The target is a DUF1499 domain-containing protein from a Planctomycetota bacterium.

Target sequence: MGCSTSDSEEHPGLKPVRVPIRRESVFEEAKNLASELPGWRVVRADEREFVIVCERAGGMLAPASTVTIRVEGPEGLPSATVHCSSESRGGLFARDRQNVLEFMTPFRRRVC

Starting binder sequence: PSEILKQLEEFYEQVKEYKKRLEEKIRYLEKMAKILTAAPPTPPPGPPPPPTTIIEDIEKQIRRYKKLMKELDEAMEELKRLIKKLKEESEET

In silico complex, binder last:
């Protein structure tokens, strides 16, 4: 089923992050954090589309997941929004909500 | 015309408040780096000192925050110039 950040989410940790920083600078902070998370591997960092794709290895009962971090914002302006989404290979013990929170919580602390 | 000016002034204040919060984060990290580099009066025989990679990571984050501070300063200067220009244009008509 997956989990994505959204403005309609009631939990504050699942809302997007908005900062008055250029999207290039926010992308670098997101890439730095994603590279530091235990058990996460950065598969692709697309500096033209401002997308970071990560894999989180599965465990004994939890499936492997793909976590996508997107940075959006107008070109050349100090305004950026960060979204995070997670999809799992399998559903029963999927950790997609936890994955989004594991990135977004420390990220919000770091840039907000 | 006054609506756009009002929105720009509100955005300027948001950037200013964000800059203040970033300064607080820098001060906190500088304090932590100072504590971690201070030698205790007598070295304890037990646990090892914190690894230098932790201190280096803190210092890297301080440098990244200071780079963001420079970006915020530049944004605030650009906003001030735009606000001044719009005020002058509204007065010429």
């Amino acid at each position: 089923m997956g989990c994505s950040t959204s403005d309609s989410e009631e939990h504050p940790g699942l809302k997007p992050v908005r900062v008055p920083i250029r999207r290039e600078s926010v992308f670098e902070e997101a890439k730095n954090l994603a590279s530091e998370l235990p058990g996460w591997r950065v598969v692709r960092a697309d500096e033209r589309e401002f997308v970071i794709v990560c894999e989180r290895a599965g465990g004994m009962l939890a499936p492997a997941s793909t976590v996508t971090i997107r940075v959006e914002g107008p070109e050349g302006l100090p305004s950026a929004t960060v979204h995070c989404s997670s999809e799992s290979r399998g559903g029963l013990f999927a950790r997609d909500r936890q994955n989004v929170l594991e990135f977004m919580t420390p990220f919000r602390r770091r840039v907000c | 015309p006054s609506e756009i000016l009002k929105q720009l002034e509100e955005f300027y204040e948001q950037v200013k408040e964000y800059k203040k919060r970033l300064e607080e984060k820098i001060r906190y990290l500088e304090k932590m780096a100072k504590i971690l580099t201070a030698a205790p009066p007598t070295p304890p025989p037990g646990p090892p000192p914190p690894p230098t990679t932790i201190i280096e990571d803190i210092e890297k984050q301080i440098r990244r925050y200071k780079k963001l501070m420079k970006e915020l300063d530049e944004a605030m200067e650009e906003l001030k110039r735009l606000i001044k220009k719009l005020k002058e244009e509204s007065e010429e008509t």

Every structure and every effect on binding described here comes from computation, not experiment.

In the E30K+Q61N candidate, predicted recognition of the target is poorer than in the starting design. The replacements reverse a charge in the binder's first helix and shorten an amide side chain in its second. Neither design can be placed reliably on the target, so no contact explains the loss.

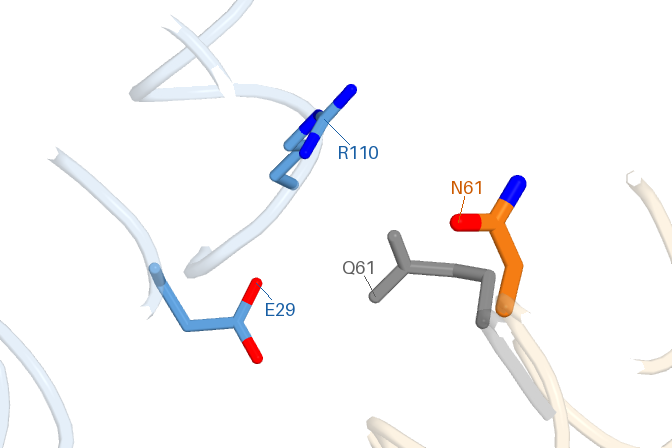
Q61N near target E29 and R110, with the old side chain in gray, the new one in orange and target residues in blue. Only one of the repeated predictions is pictured each time, with dashes for its possible hydrogen bonds; the text counts only contacts that most of the models share.

The modelled interface after Q61L+E71R is plausibly less stable than that of the starting design. In the second helix, an amide becomes hydrophobic and an acid becomes basic. The binding position remains uncertain, and the two effects cannot be separated.

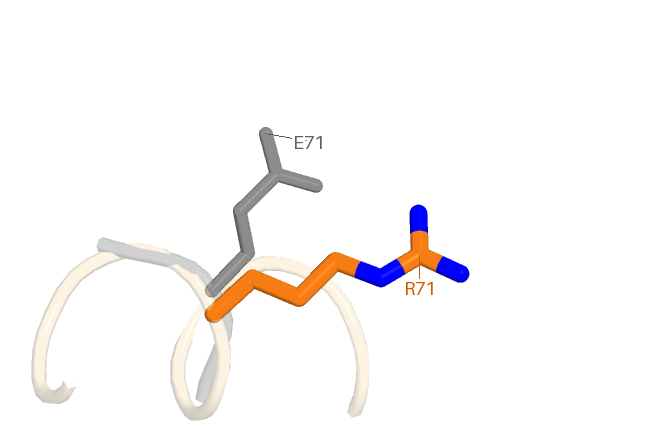
E71R, with the old binder laid onto the new pose and no target residue close enough to draw.

Carrying Q14A, the binder is predicted to interact more weakly than the starting design. A polar side chain in the first helix shrinks to a methyl group, but there is no dependable model of the complex in which to trace the effect.

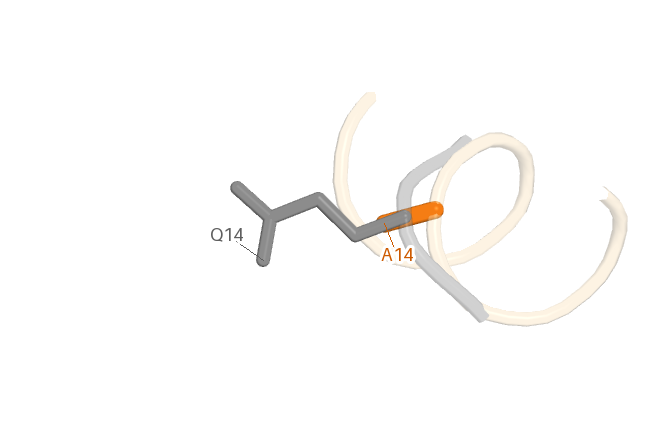
Q14A, with no target residue close enough to draw.

With Y18W+R64N, the binder is expected to grip the target less well. The first helix gains a larger aromatic ring and the second loses a positive charge. The complex is still poorly defined, so neither change can be blamed alone.

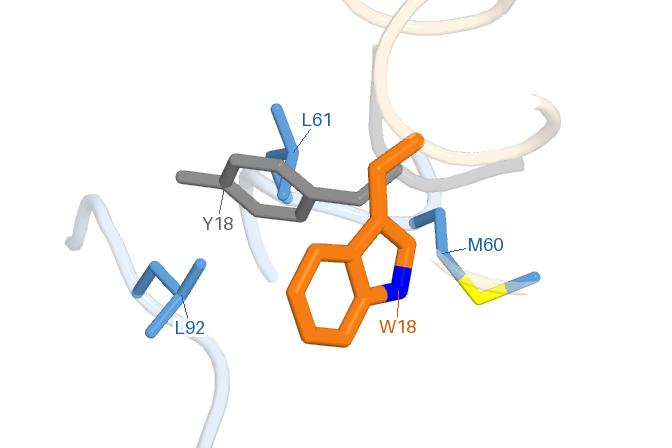
Y18W near target M60, L61 and L92, with the old binder laid onto the new pose.

Incorporating E71L is predicted to reduce affinity. Exchanging this second-helix carboxylate for a hydrophobic group does not settle the binder on the target, and no contacts account for the decline.

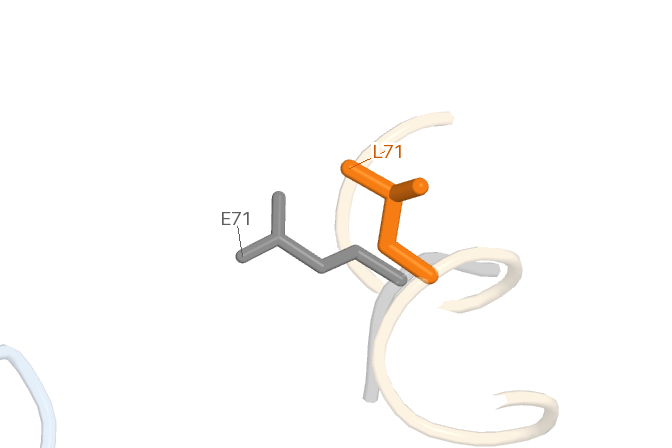
E71L, with the old binder laid onto the new pose and no target residue close enough to draw.

Introduced into the starting design, E89D is roughly neutral for predicted binding. It shortens a side chain near the end of the second helix while keeping its charge. The placement stays uncertain, and the starting sequence remains the best design so far.

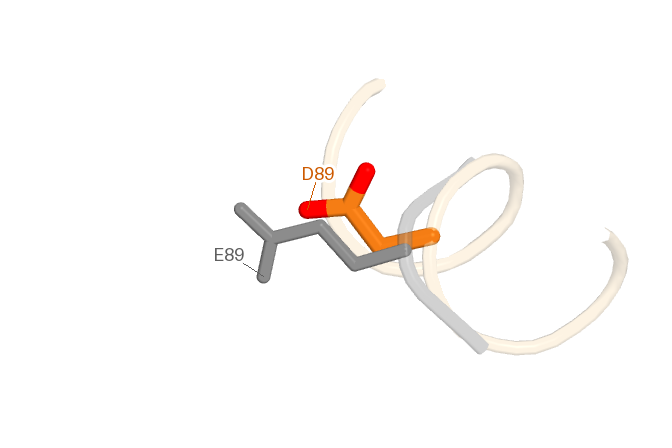
E89D, with no target residue close enough to draw.

In the L68I candidate, predicted recognition improves over the starting design. The binder now adopts a well-defined position, with I68 of its second helix resting against target I21. Isoleucine is as large as leucine but branches closer to the backbone, which may suit this hydrophobic spot. L68I is carried forward.

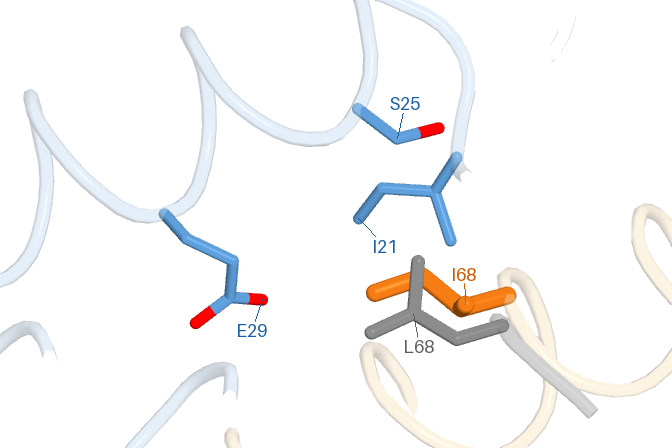
L68I beside target I21, S25 and E29.

The modelled interface after Q14A, now added to L68I, is plausibly much less stable than that of the best design so far. Binder Q14 has no consistent partner on the target, yet with alanine the complex is again poorly defined. The contacts do not explain this sensitivity.

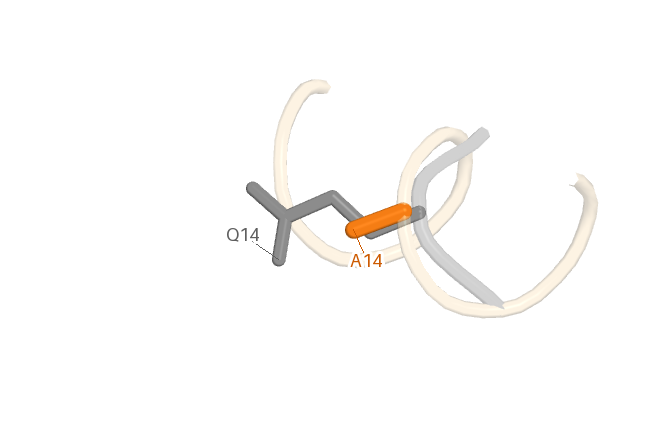
Q14A in the L68I binder, with no target residue close enough to draw.

Carrying R64G, the binder is predicted to interact far more weakly than the best design so far. Binder R64 lies against target E29 and N32 and forms a salt bridge with E29, despite the like charge of target R110 nearby. With glycine, the binder can no longer be placed reliably. Losing the side chain is a likely cause, and glycine may also loosen the second helix.

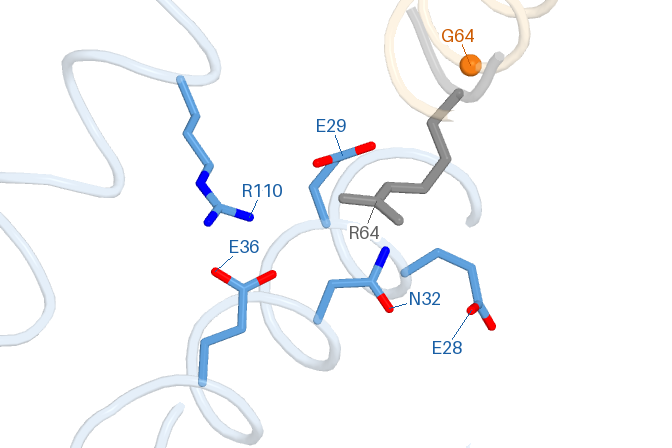
R64G amid target E28, E29, N32, E36 and R110.

With F11L, the binder is expected to grip the target far better. Both residues at this first-helix position contact target P78. With leucine, binder V15 and A75 also reach P78 and binder Q14 meets target P20, although binder R64 no longer packs against target E29. The smaller side chain probably lets both helices close around the proline ring. F11L joins L68I in the best design so far.

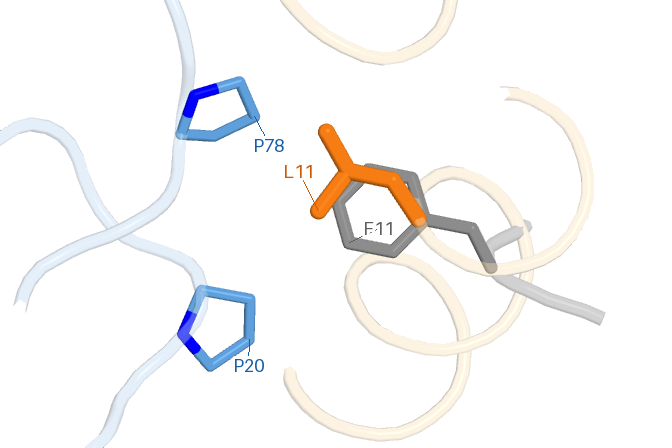
F11L beside target P20 and P78.

Incorporating R21F is predicted to reduce affinity sharply. Binder R21, in the first helix, only grazes the target's terminal C112, whereas phenylalanine lies against both V111 and C112. Meanwhile, binder Q61 stops packing against target R110. The ring may shift the binder unfavorably, or the positive charge near the target's C-terminus may be missed; added hydrophobic contact does not compensate.

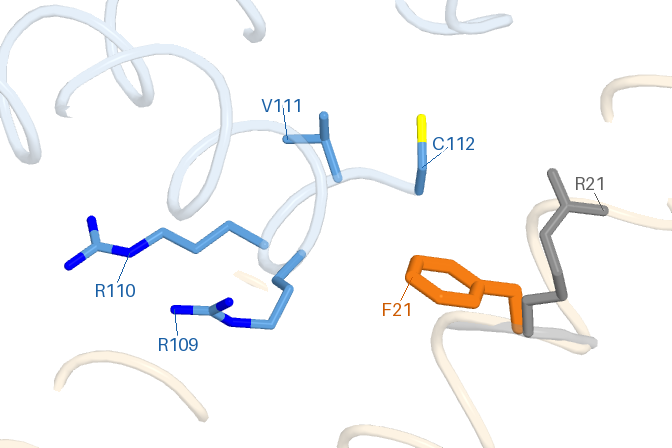
R21F near target R109, R110, V111 and C112.

Introduced into the best design so far, R64N is a large setback for predicted binding. Arginine pairs with target E29 and packs against target N32, while the shorter, neutral asparagine only brushes them. Together with R64G, this suggests that the position needs length, positive charge or both.

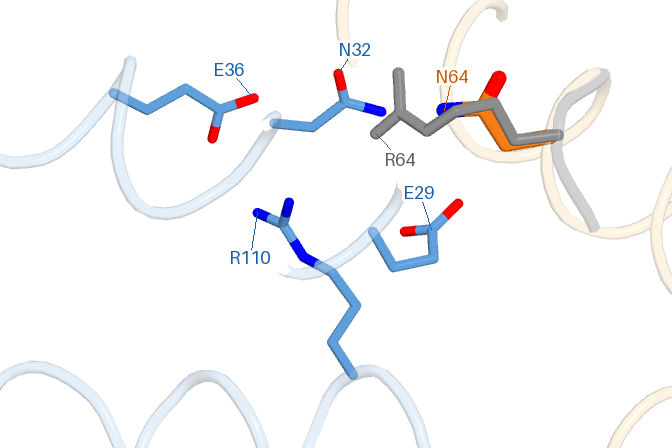
R64N near target E29, N32, E36 and R110.

In the R21K+Y65F candidate, predicted recognition is far poorer than in the best design so far. Binder K21 keeps the charge but has no lasting target contact. Binder Y65, in the second helix, hydrogen-bonds to the backbone of target R110, whereas F65 lacks the hydroxyl and only skims R109 and R110. Binder K25 moves its backbone hydrogen bond from target R109 to C112, and binder R64 regains packing on target E29. The binder also loses the contact of Q14 with target P20 and the hydrogen bond of Q61 to target E29. The missing hydroxyl is a plausible cause, but neither replacement is tested alone.

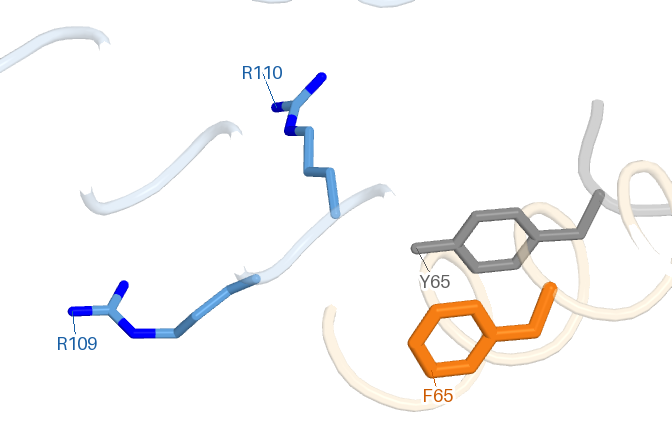
Y65F beside target R109 and R110.

The modelled interface after L11V+A75E is plausibly much less stable. Binder V11 still touches target P78, as does E75 in the second helix, which adds packing and a salt bridge with target R22. Binder Q14, however, loses target P20. Valine may be too short or glutamate poorly accommodated; in either case, the new charge pair does not rescue the candidate.

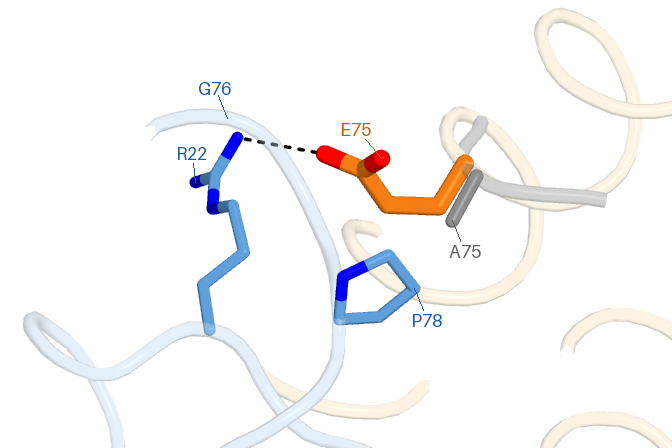
A75E near target R22, G76 and P78.

Carrying Y18H+A75N, the binder is predicted to interact more strongly than the best design so far. In the first helix, H18 keeps the tyrosine's contact with target P20 and its hydrogen bond to the V111 backbone, but trades packing on I21 and V111 for C112. Binder N75 retains target P78 and adds packing and a hydrogen bond with target R22. Elsewhere, binder L8 reaches target L77, and binder K25 switches from the target backbone at R109 to C112. Binder Q61 loses its hydrogen bond to target E29, and binder R64 leaves target N32. Compact polar side chains may suit these sites, which combine proline rings with hydrogen-bonding groups, though the credit cannot be divided. Both replacements are kept.

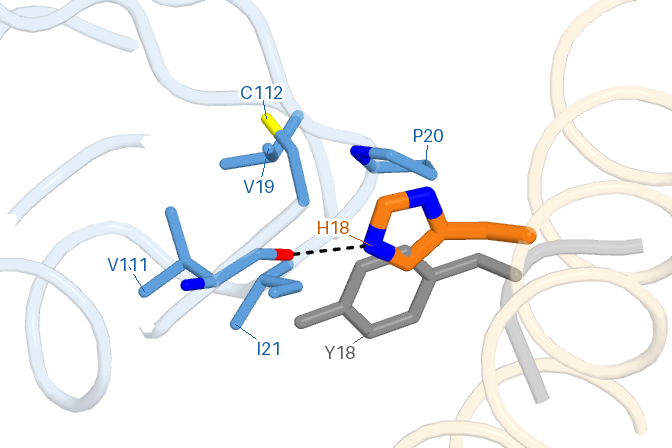
Y18H among target V19, P20, I21, V111 and C112.

With I68L, which restores the original residue, the binder is expected to grip the target about as well as the best design so far. Either side chain contacts target I21 and V111. The salt bridge from binder R64 to target E29 and the hydrogen bond from binder E71 to the target R22 backbone disappear at little apparent cost. Isoleucine's earlier advantage thus seems to depend on the surrounding sequence, and that salt bridge alone may not explain the value of R64. I68 is retained.

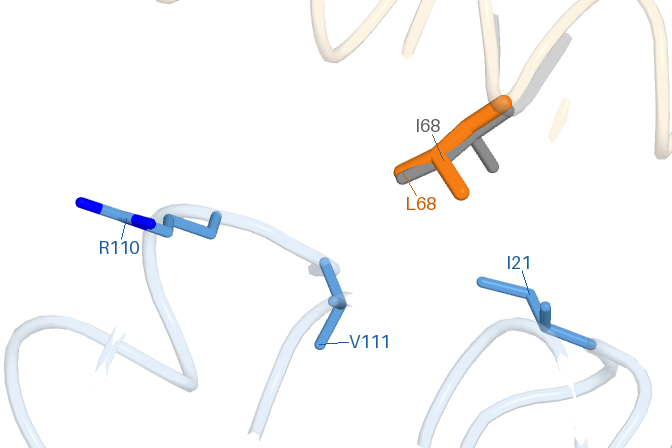
I68L beside target I21, R110 and V111.

The best design overall carries F11L+Y18H+L68I+A75N, has a confidently modelled interface and is predicted to bind far better than the starting design.

Final binder sequence: PSEILKQLEELYEQVKEHKKRLEEKIRYLEKMAKILTAAPPTPPPGPPPPPTTIIEDIEKQIRRYKKIMKELDENMEELKRLIKKLKEESEET

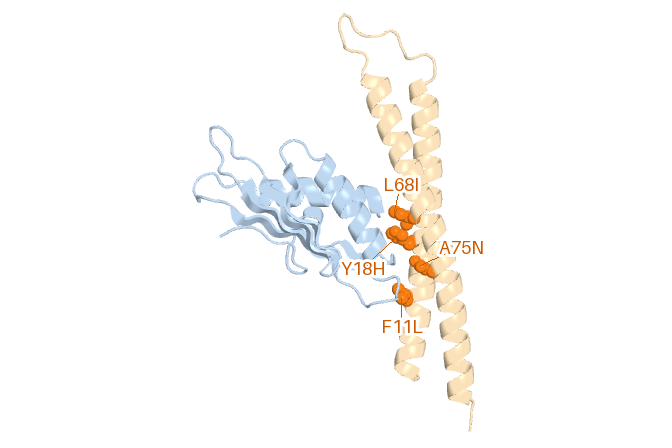
The final complex, with the target in pale blue, the binder in pale orange and side chains that differ from the start as orange spheres.

The predictions favor two helices that cover the target's hydrophobic loop residues with moderately sized aliphatic side chains. Binder L11, V15 and L79 gather around target P78, L8 meets target L77, and isoleucine or leucine at 68 covers target I21 and V111. Leucine is clearly preferred to phenylalanine at 11.

Polar groups complete the modelled interface. Binder H18, K25, Q61 and Y65 hydrogen-bond to the target backbone from R109 to C112, while E71 and N75 engage target R22, with H18 and N75 supported only as a pair. The predictions also favor keeping binder Q14 by target P20, R21 near the target's C-terminus and the long, basic R64 by target E29. They disfavor alanine at 14, phenylalanine at 21, glycine or asparagine at 64, and the combinations R21K+Y65F and L11V+A75E. An extra local contact is no guarantee of better predicted binding when contacts elsewhere are lost.